# Design review of a minibinder against a DUF2007 domain-containing protein

The site on this betaproteobacterial DUF2007 domain-containing protein asked a binder to cover exposed hydrophobic side chains while accommodating the polar groups beside them. A target helix displayed tryptophan, valine and leucine among charged residues, and a nearby loop region mixed aromatic rings with threonine, aspartate and open backbone.

Target sequence: MKRLFSAQARVDAWLLRDRLAHANIDAHVFNEHMQSIVGDVPPDLAGPQVWVDDENYARACEVLEAFRAERERAGSVACSRCGEENPATFDLCWKCGGAL

The starting design was a helical minibinder of 69 residues: SARVKRLLRRMAKNRANLLLFAAALIEKGGRSPRELKDILEEVEREIRDPEVRRNIRYVKRFLEAEENQ

In silico complex, binder last:
């Protein structure tokens, strides 16, 4: 297996795995709880890691490129009740249940 | 938690939204994958729409993978 993507948040790792599944590419998400040898966790390894089989890596990179462009364009909305940020596709706040 | 269950039920109509909602509850909301899996099992037993039930089962696989780490 090769590491395809180091996500900053679980939401991005799970969405990428979902996109890869639509392309018939199996992917694995590992939540690394790293204990750094020097006591610090490198920022690029602090979050979830998405891995794919070697034979799928080239195709997976194309999916990743499209996914990154999609995420850059993705909108968000702040809940008027609690201020929590939500994906623009939500009609209810994930935190308080307020209408969006 | 009855509020979380009600919200998950509402989100289950859209697979991507249910996935994102579950991820937010774990990442920011302090909920465990096991807790959310148990709640989704309750919702699944109450839902008759086969498409919504498939969405729930799909997201439960993500939660199971988290539990097994």
């Amino acid at each position: 297996m090769k590491r395809l993507f180091s996500a900053q948040a679980r939401v991005d790792a799970w969405l990428l795995r979902d996109r890869l599944a639509h392309a018939n590419i199996d992917a694995h998400v590992f939540n690394e709880h790293m204990q750094s040898i020097v006591g610090d966790v490198p920022p690029d390894l602090a979050g979830p890691q998405v891995w794919v089989d070697d034979e799928n890596y080239a195709r997976a990179c194309e999916v990743l490129e499209a996914f990154r462009a999609e995420r850059e364009r993705a909108g968000s909305v702040a809940c008027s009740r609690c201020g929590e940020e939500n994906p623009a596709t939500f009609d209810l706040c994930w935190k308080c249940g307020g209408a969006l | 938690s009855a509020r979380v269950k009600r919200l998950l039920r509402r989100m289950a109509k859209n697979r991507a939204n249910l996935l994102l909602f579950a991820a937010a509850l774990i990442e920011k909301g302090g909920r465990s994958p096991r807790e959310l899996k148990d709640i989704l099992e309750e919702v699944e037993r109450e839902i008759r729409d086969p498409e919504v039930r498939r969405n729930i089962r799909y997201v439960k696989r993500f939660l199971e993978a988290e539990e097994n780490q």

All structures were generated by a model, and the effects on binding were predicted from them, not measured. A script chose the substitutions, and each variant was built on the running best and compared with it.

## 1. Asn17Thr

Binder Asn17, in helix 2, hydrogen-bonded to the side chain and backbone of target Thr89 and lay against Phe90. Given Asn17Thr, the model expected diminished binding. Threonine made no lasting target contact, probably because its short, branched side chain could not reach as far as the amide.

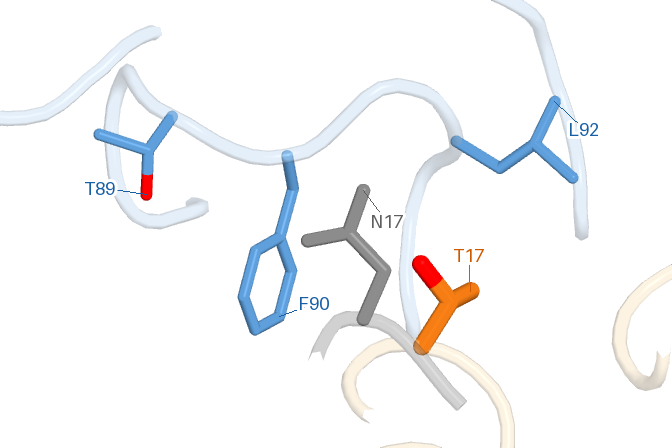
Asn17Thr near target Thr89, Phe90 and Leu92, with the old side chain in gray, the new one in orange and target residues in blue. Here and below, any dashes link polar atoms that lie close in one sampled model; the text follows the consensus of the predictions, so the two can differ.

## 2. Lys28Phe

Binder Lys28, in helix 2, formed a salt bridge with target Glu84 and leaned on Trp94. Following Lys28Phe, the complex showed essentially unchanged predicted binding, and the starting design stayed. Phenylalanine still met Trp94, but the bridge disappeared, as did the hydrogen bonds of binder Asn17. New contacts between binder Arg3 and target Cys96 may have compensated.

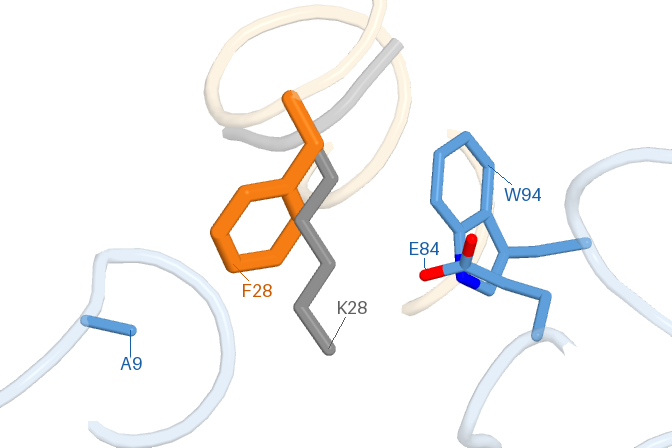
Lys28Phe with target Ala9, Glu84 and Trp94.

## 3. Gln69Thr

The binder's terminal Gln69 hydrogen-bonded to the backbone of target Val29 and Asn31 and touched Phe30. In the Gln69Thr mutant, computed binding was diminished. Threonine only grazed target Glu32 and His33, which suggested that it was too short to reach the same backbone groups.

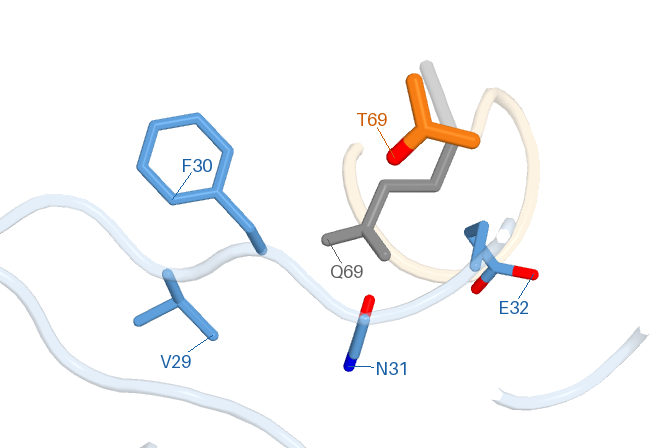
Gln69Thr beside target Val29, Phe30, Asn31 and Glu32.

## 4. Ala24Met and Tyr58Lys

Binder Ala24, in helix 2, touched target Trp94, while binder Tyr58, in helix 4, hydrogen-bonded to target Asp18. With Ala24Met and Tyr58Lys, predicted binding improved relative to the running best, and both were carried forward.

Methionine spanned target Pro87, Phe90 and Trp94, whereas lysine merely brushed Asp18 and Ala21. Fuller coverage of the hydrophobic patch was a plausible cause, although neither substitution was tested alone.

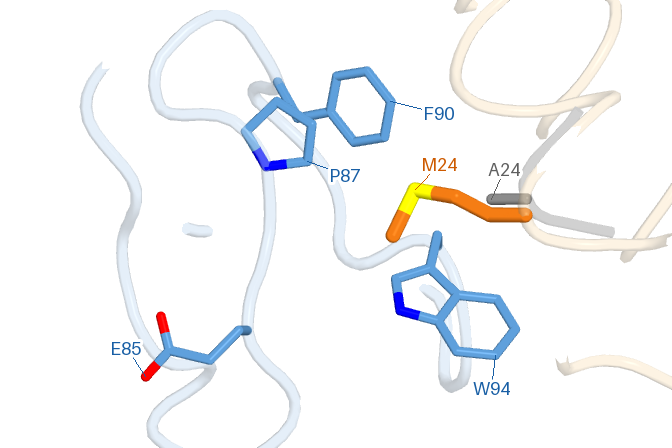
Ala24Met among target Glu85, Pro87, Phe90 and Trp94.

## 5. Leu7Phe

Binder Leu7, in helix 1, rested against target Leu92 and Gly97. Leu7Phe was expected to lower affinity for the target. The ring found only the same partners, and binder Asn17 lost its packing against target Thr89. The extra bulk may have shifted the fit along the loop.

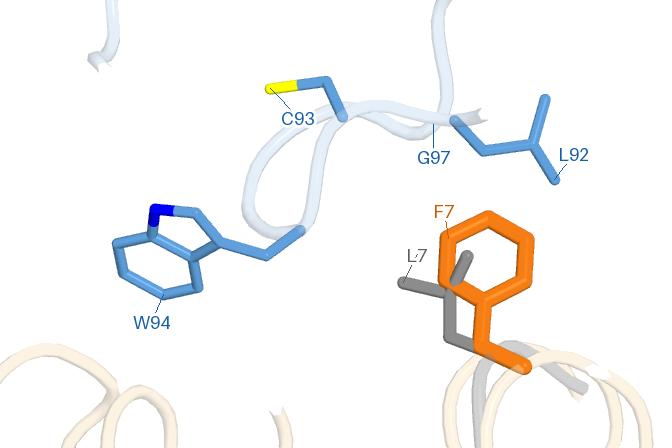
Leu7Phe with target Leu92, Cys93, Trp94 and Gly97.

## 6. Arg3Lys and Leu19His

Binder Arg3, in helix 1, touched target Cys96, and binder Leu19, in helix 2, lay across target Trp14, Leu15 and Asp18. Given Arg3Lys and Leu19His, the model expected roughly unaltered binding, and neither was kept. Lysine added a hydrogen bond to the Cys96 backbone, while histidine retained only Leu15, so a gain may have offset a loss.

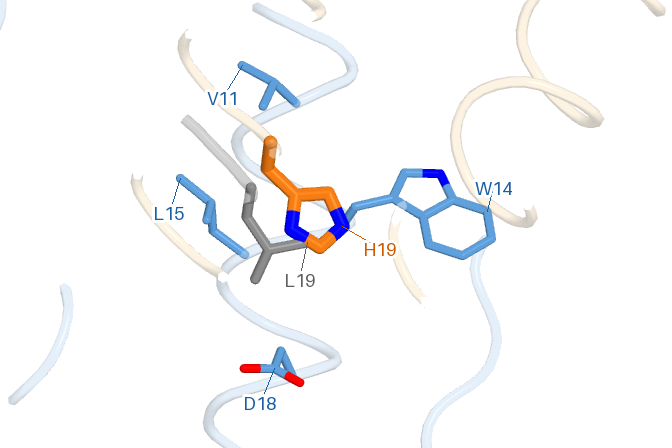
Leu19His facing target Val11, Trp14, Leu15 and Asp18.

## 7. Arg10Glu and Asn17Asp

The binder's Arg10, in helix 1, formed a salt bridge with target Asp91 and touched Leu92; its Asn17 engaged target Thr89 and Phe90. Following Arg10Glu and Asn17Asp, modelled binding was about the same, and the running best stood.

Glutamate kept only the Leu92 contact. Aspartate lost the backbone hydrogen bond but still bonded to the Thr89 side chain and met Phe90. Its close resemblance to asparagine in shape probably helped, and the Asp91 bridge appeared dispensable.

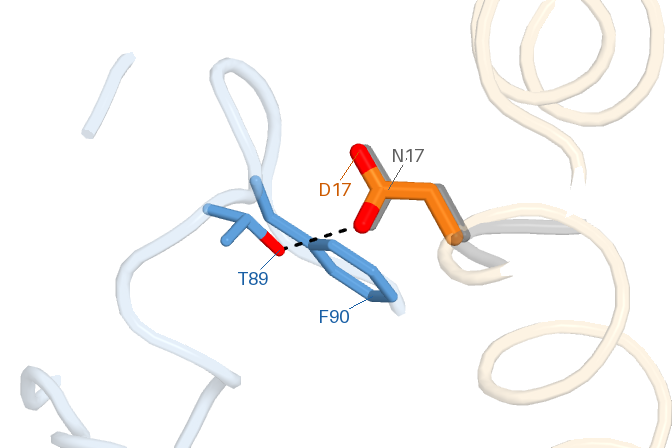
Asn17Asp beside target Thr89 and Phe90.

## 8. Glu27Leu

Binder Glu27, in helix 2, held target Arg10 through a salt bridge, packing and a hydrogen bond to its backbone. In the Glu27Leu mutant, predicted binding was greatly diminished. Leucine found no stable partner, and binder Leu20 lost target Val11. The carboxylate had probably anchored this part of the helix in a way that a hydrocarbon could not.

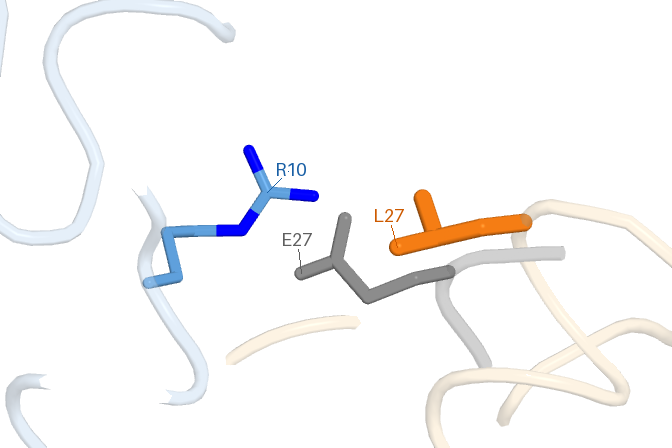
Glu27Leu opposite target Arg10.

## 9. Arg15Glu

Binder Arg15, in helix 2, made a salt bridge with target Asp18 and a hydrogen bond to His22. With Arg15Glu, computed binding remained close to that of the running best, which was retained. Glutamate lost these interactions and sat near the like-charged Asp18. The contacts did not explain this tolerance, though water may have screened the charges.

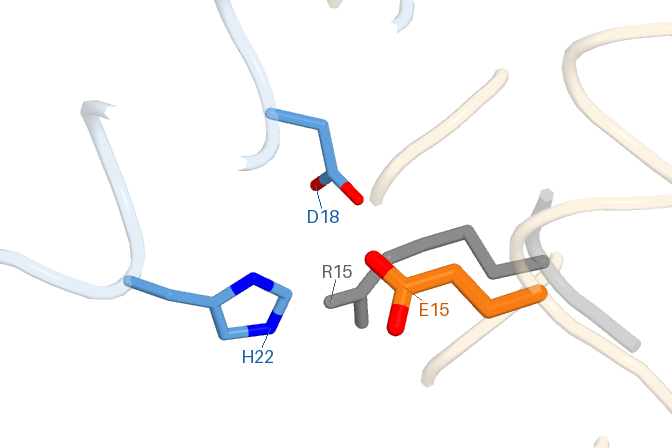
Arg15Glu near target Asp18 and His22.

## 10. Asn17Asp and Glu66Val

Binder Asn17 bonded to target Thr89, while binder Glu66, in helix 4, formed a salt bridge with target Arg10 and a hydrogen bond to Trp14. Together, Asn17Asp and Glu66Val were expected to lower affinity sharply.

Aspartate behaved as in variant 7, and valine kept only packing against Trp14. Since Asn17Asp had been tolerated earlier, albeit with a different companion, losing the carboxylate at position 66 was the likelier cause.

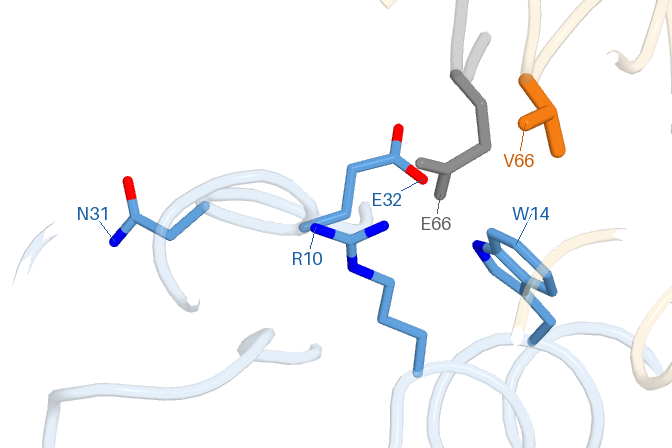
Glu66Val with target Arg10, Trp14, Asn31 and Glu32.

## 11. Met24Gln and Asn68Arg

Binder Met24 covered target Pro87, Phe90 and Trp94, whereas binder Asn68, in helix 4, had no consistent partner. Given Met24Gln and Asn68Arg, the model expected weaker binding. Glutamine reached only Trp94, and arginine remained unengaged. A polar amide probably suited this patch less well than a thioether of similar length, though an effect of the arginine could not be excluded.

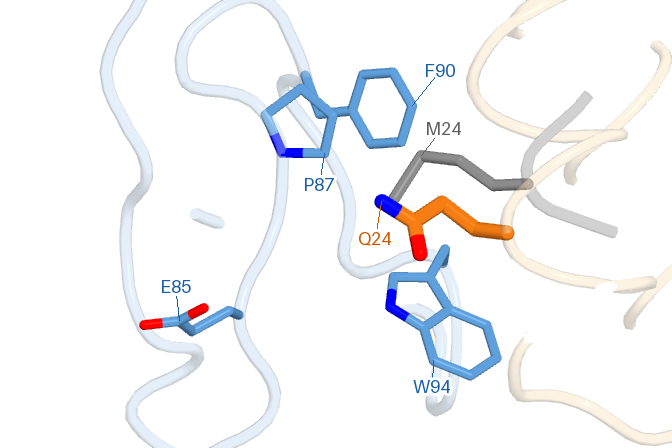
Met24Gln among target Glu85, Pro87, Phe90 and Trp94.

## 12. Asn17Ser

In the running best, binder Asn17 still bonded to the side chain and backbone of target Thr89. Following Asn17Ser, the modelled complex showed impaired binding. Serine lost Thr89 and only skimmed target Phe90. As with threonine, a hydroxyl so close to the binder's backbone apparently fell short.

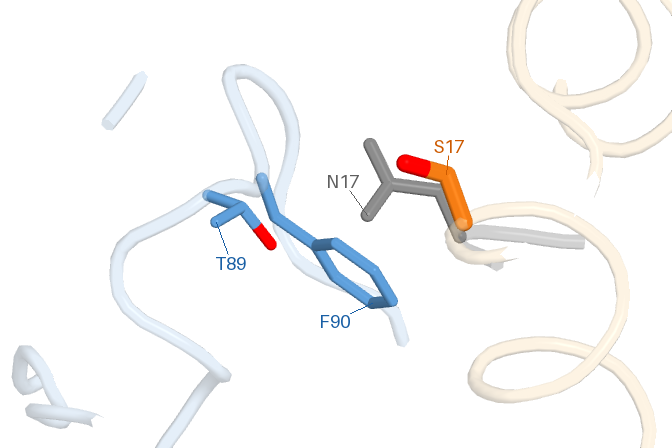
Asn17Ser next to target Thr89 and Phe90.

## 13. Asn17Ala

Asn17Ala placed a methyl group where the binder's amide had met target Thr89 and Phe90. Predicted binding was much diminished in this mutant. Alanine made only glancing contact with Phe90, and binder Leu7 lost target Leu92. Taken together, the substitutions at position 17 suggested a need for both polarity and reach.

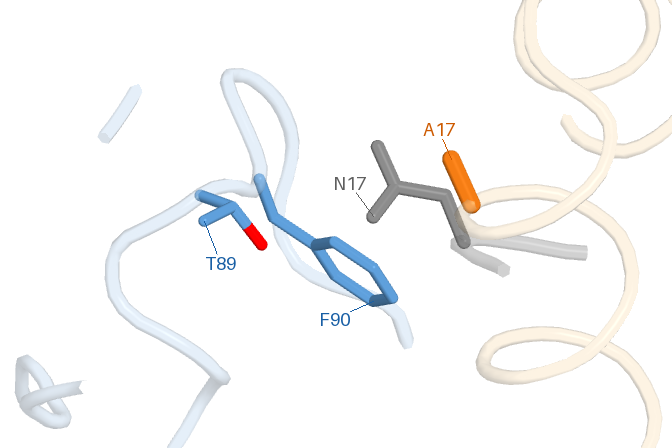
Asn17Ala with target Thr89 and Phe90.

## 14. Phe21Trp

Binder Phe21, in helix 2, nestled against target Phe90 and Trp94. With Phe21Trp, predicted binding stayed about level with the running best, so phenylalanine remained. Tryptophan kept both partners and added a hydrogen bond to the Trp94 backbone. That bond may only have repaid the cost of removing water from the polar groups.

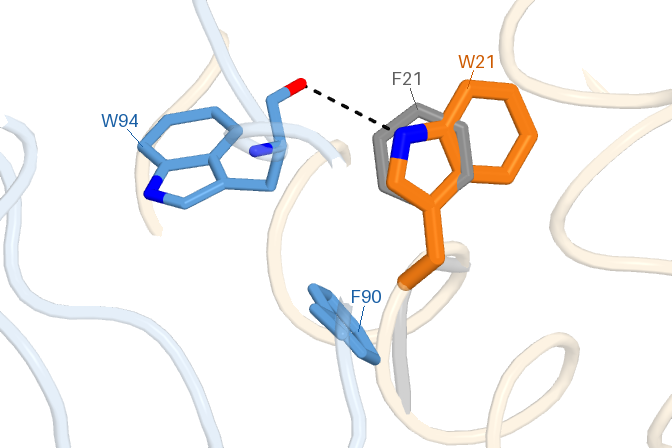
Phe21Trp against target Phe90 and Trp94.

## 15. Ala23Ser

Binder Ala23, in helix 2, sat against target Val11 and Trp14. Ala23Ser was expected to raise affinity, and it joined the running best. Serine touched only Val11 and made no hydrogen bond to the target. Elsewhere, binder Arg3 gained a bond to the backbone of target Lys95, while bonds to target His22 and Trp14 were lost. These contacts gave no clear explanation for the gain.

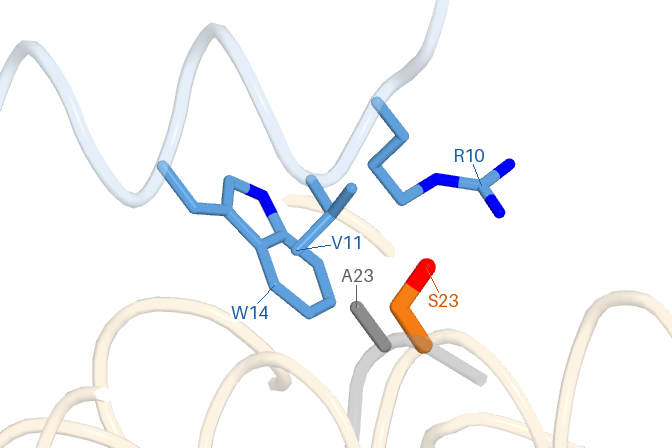
Ala23Ser facing target Arg10, Val11 and Trp14.

## 16. Ile26Tyr

Binder Ile26, in helix 2, was by now only in marginal contact with target Trp14. Given Ile26Tyr, the model expected far weaker binding. Tyrosine made no sustained target contact, but so small a loss did not account for the result. The larger ring may have disturbed packing between the binder's own helices.

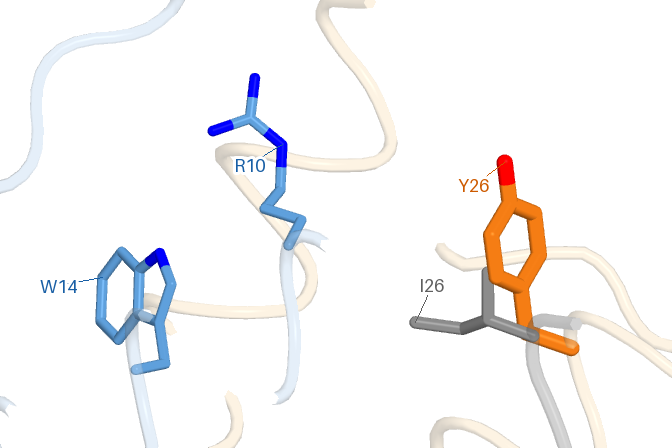
Ile26Tyr near target Arg10 and Trp14.

## 17. Glu66Lys

Binder Glu66 retained its salt bridge with target Arg10 and lay against Trp14. Following Glu66Lys, the complex showed poorer computed binding. Lysine scarcely reached Arg10 and left Trp14. Like the variant containing valine here, this pointed to a preference for an acid opposite the target's arginine.

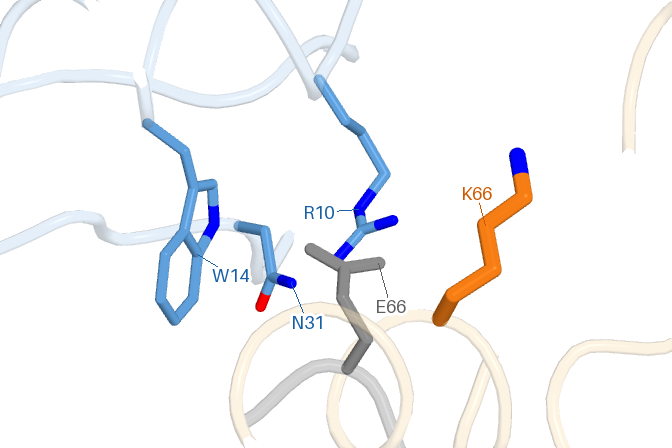
Glu66Lys with target Arg10, Trp14 and Asn31.

## 18. Arg61Glu

Binder Arg61, in helix 4, had no persistent contact with the target. In the Arg61Glu mutant, predicted binding was enhanced, and this became the running best. Glutamate formed a salt bridge with target Arg17 and settled against Trp14, which binder Ala65 now also touched. Reversing the charge probably let the helix lie more favorably along this basic part of the target.

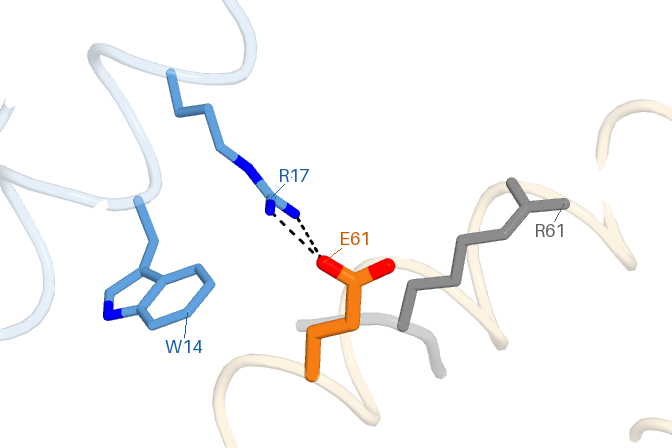
Arg61Glu beside target Trp14 and Arg17.

## 19. Met24Pro

Binder Met24 still spanned target Pro87, Phe90 and Trp94. With Met24Pro, modelled binding deteriorated severely relative to the running best. Proline kept only Trp94. Besides uncovering part of the patch, it probably strained helix 2, since it lacks the backbone hydrogen needed for helical bonding.

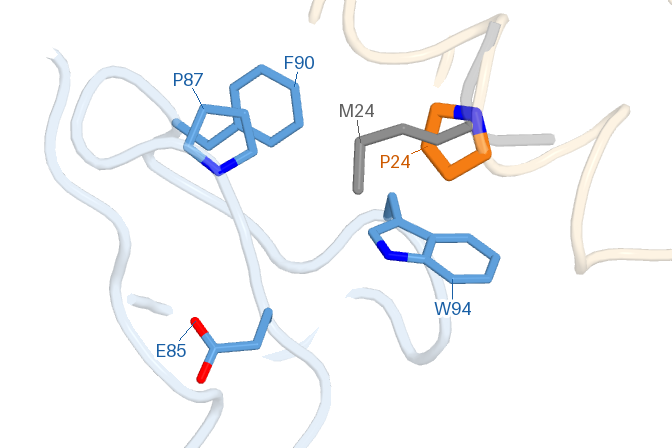
Met24Pro among target Glu85, Pro87, Phe90 and Trp94.

## The final design

The best design overall was variant 18, which carried Ala23Ser, Ala24Met, Tyr58Lys and Arg61Glu. Its predicted binding was far better than that of the starting design, and its interface was modelled with confidence.

Final sequence: SARVKRLLRRMAKNRANLLLFASMLIEKGGRSPRELKDILEEVEREIRDPEVRRNIRKVKEFLEAEENQ

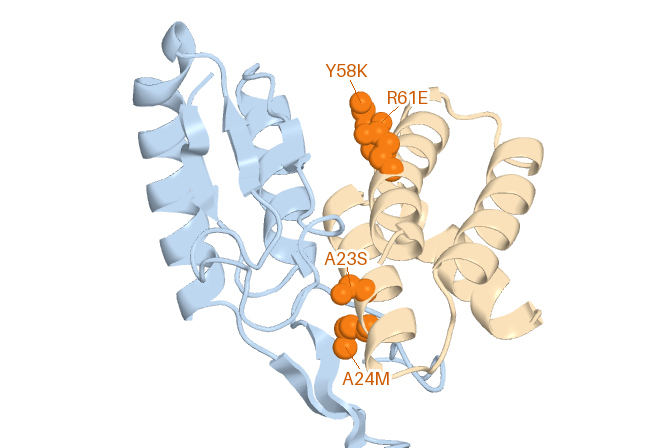
The whole final complex, with the target in pale blue, the binder in pale orange and side chains that differ from the start as orange spheres.

## What this target wants from a binder

The predictions favored a hydrophobic face on binder helix 2 over target Pro87, Phe90 and Trp94. Binder Leu20, Phe21, Met24 and Leu25 supplied it, with a long, flexible, nonpolar side chain apparently preferred at 24 and either phenylalanine or tryptophan accepted at 21. Beside this patch, position 17 needed a polar group able to reach target Thr89: asparagine, or possibly aspartate.

Along the target helix, the predictions favored glutamates at binder positions 27 and 66 for target Arg10, and at 61 for target Arg17. Serine was preferred to alanine at 23, and glutamine to threonine at 69. Basic residues at binder positions 10, 15 and 28 seemed to matter less, so a salt bridge in a model did not by itself mark an important position.

The predictions argued against short side chains at binder position 17, glutamine or proline at 24, removal of the acids facing target Arg10, and aromatic bulk at 7 or 26.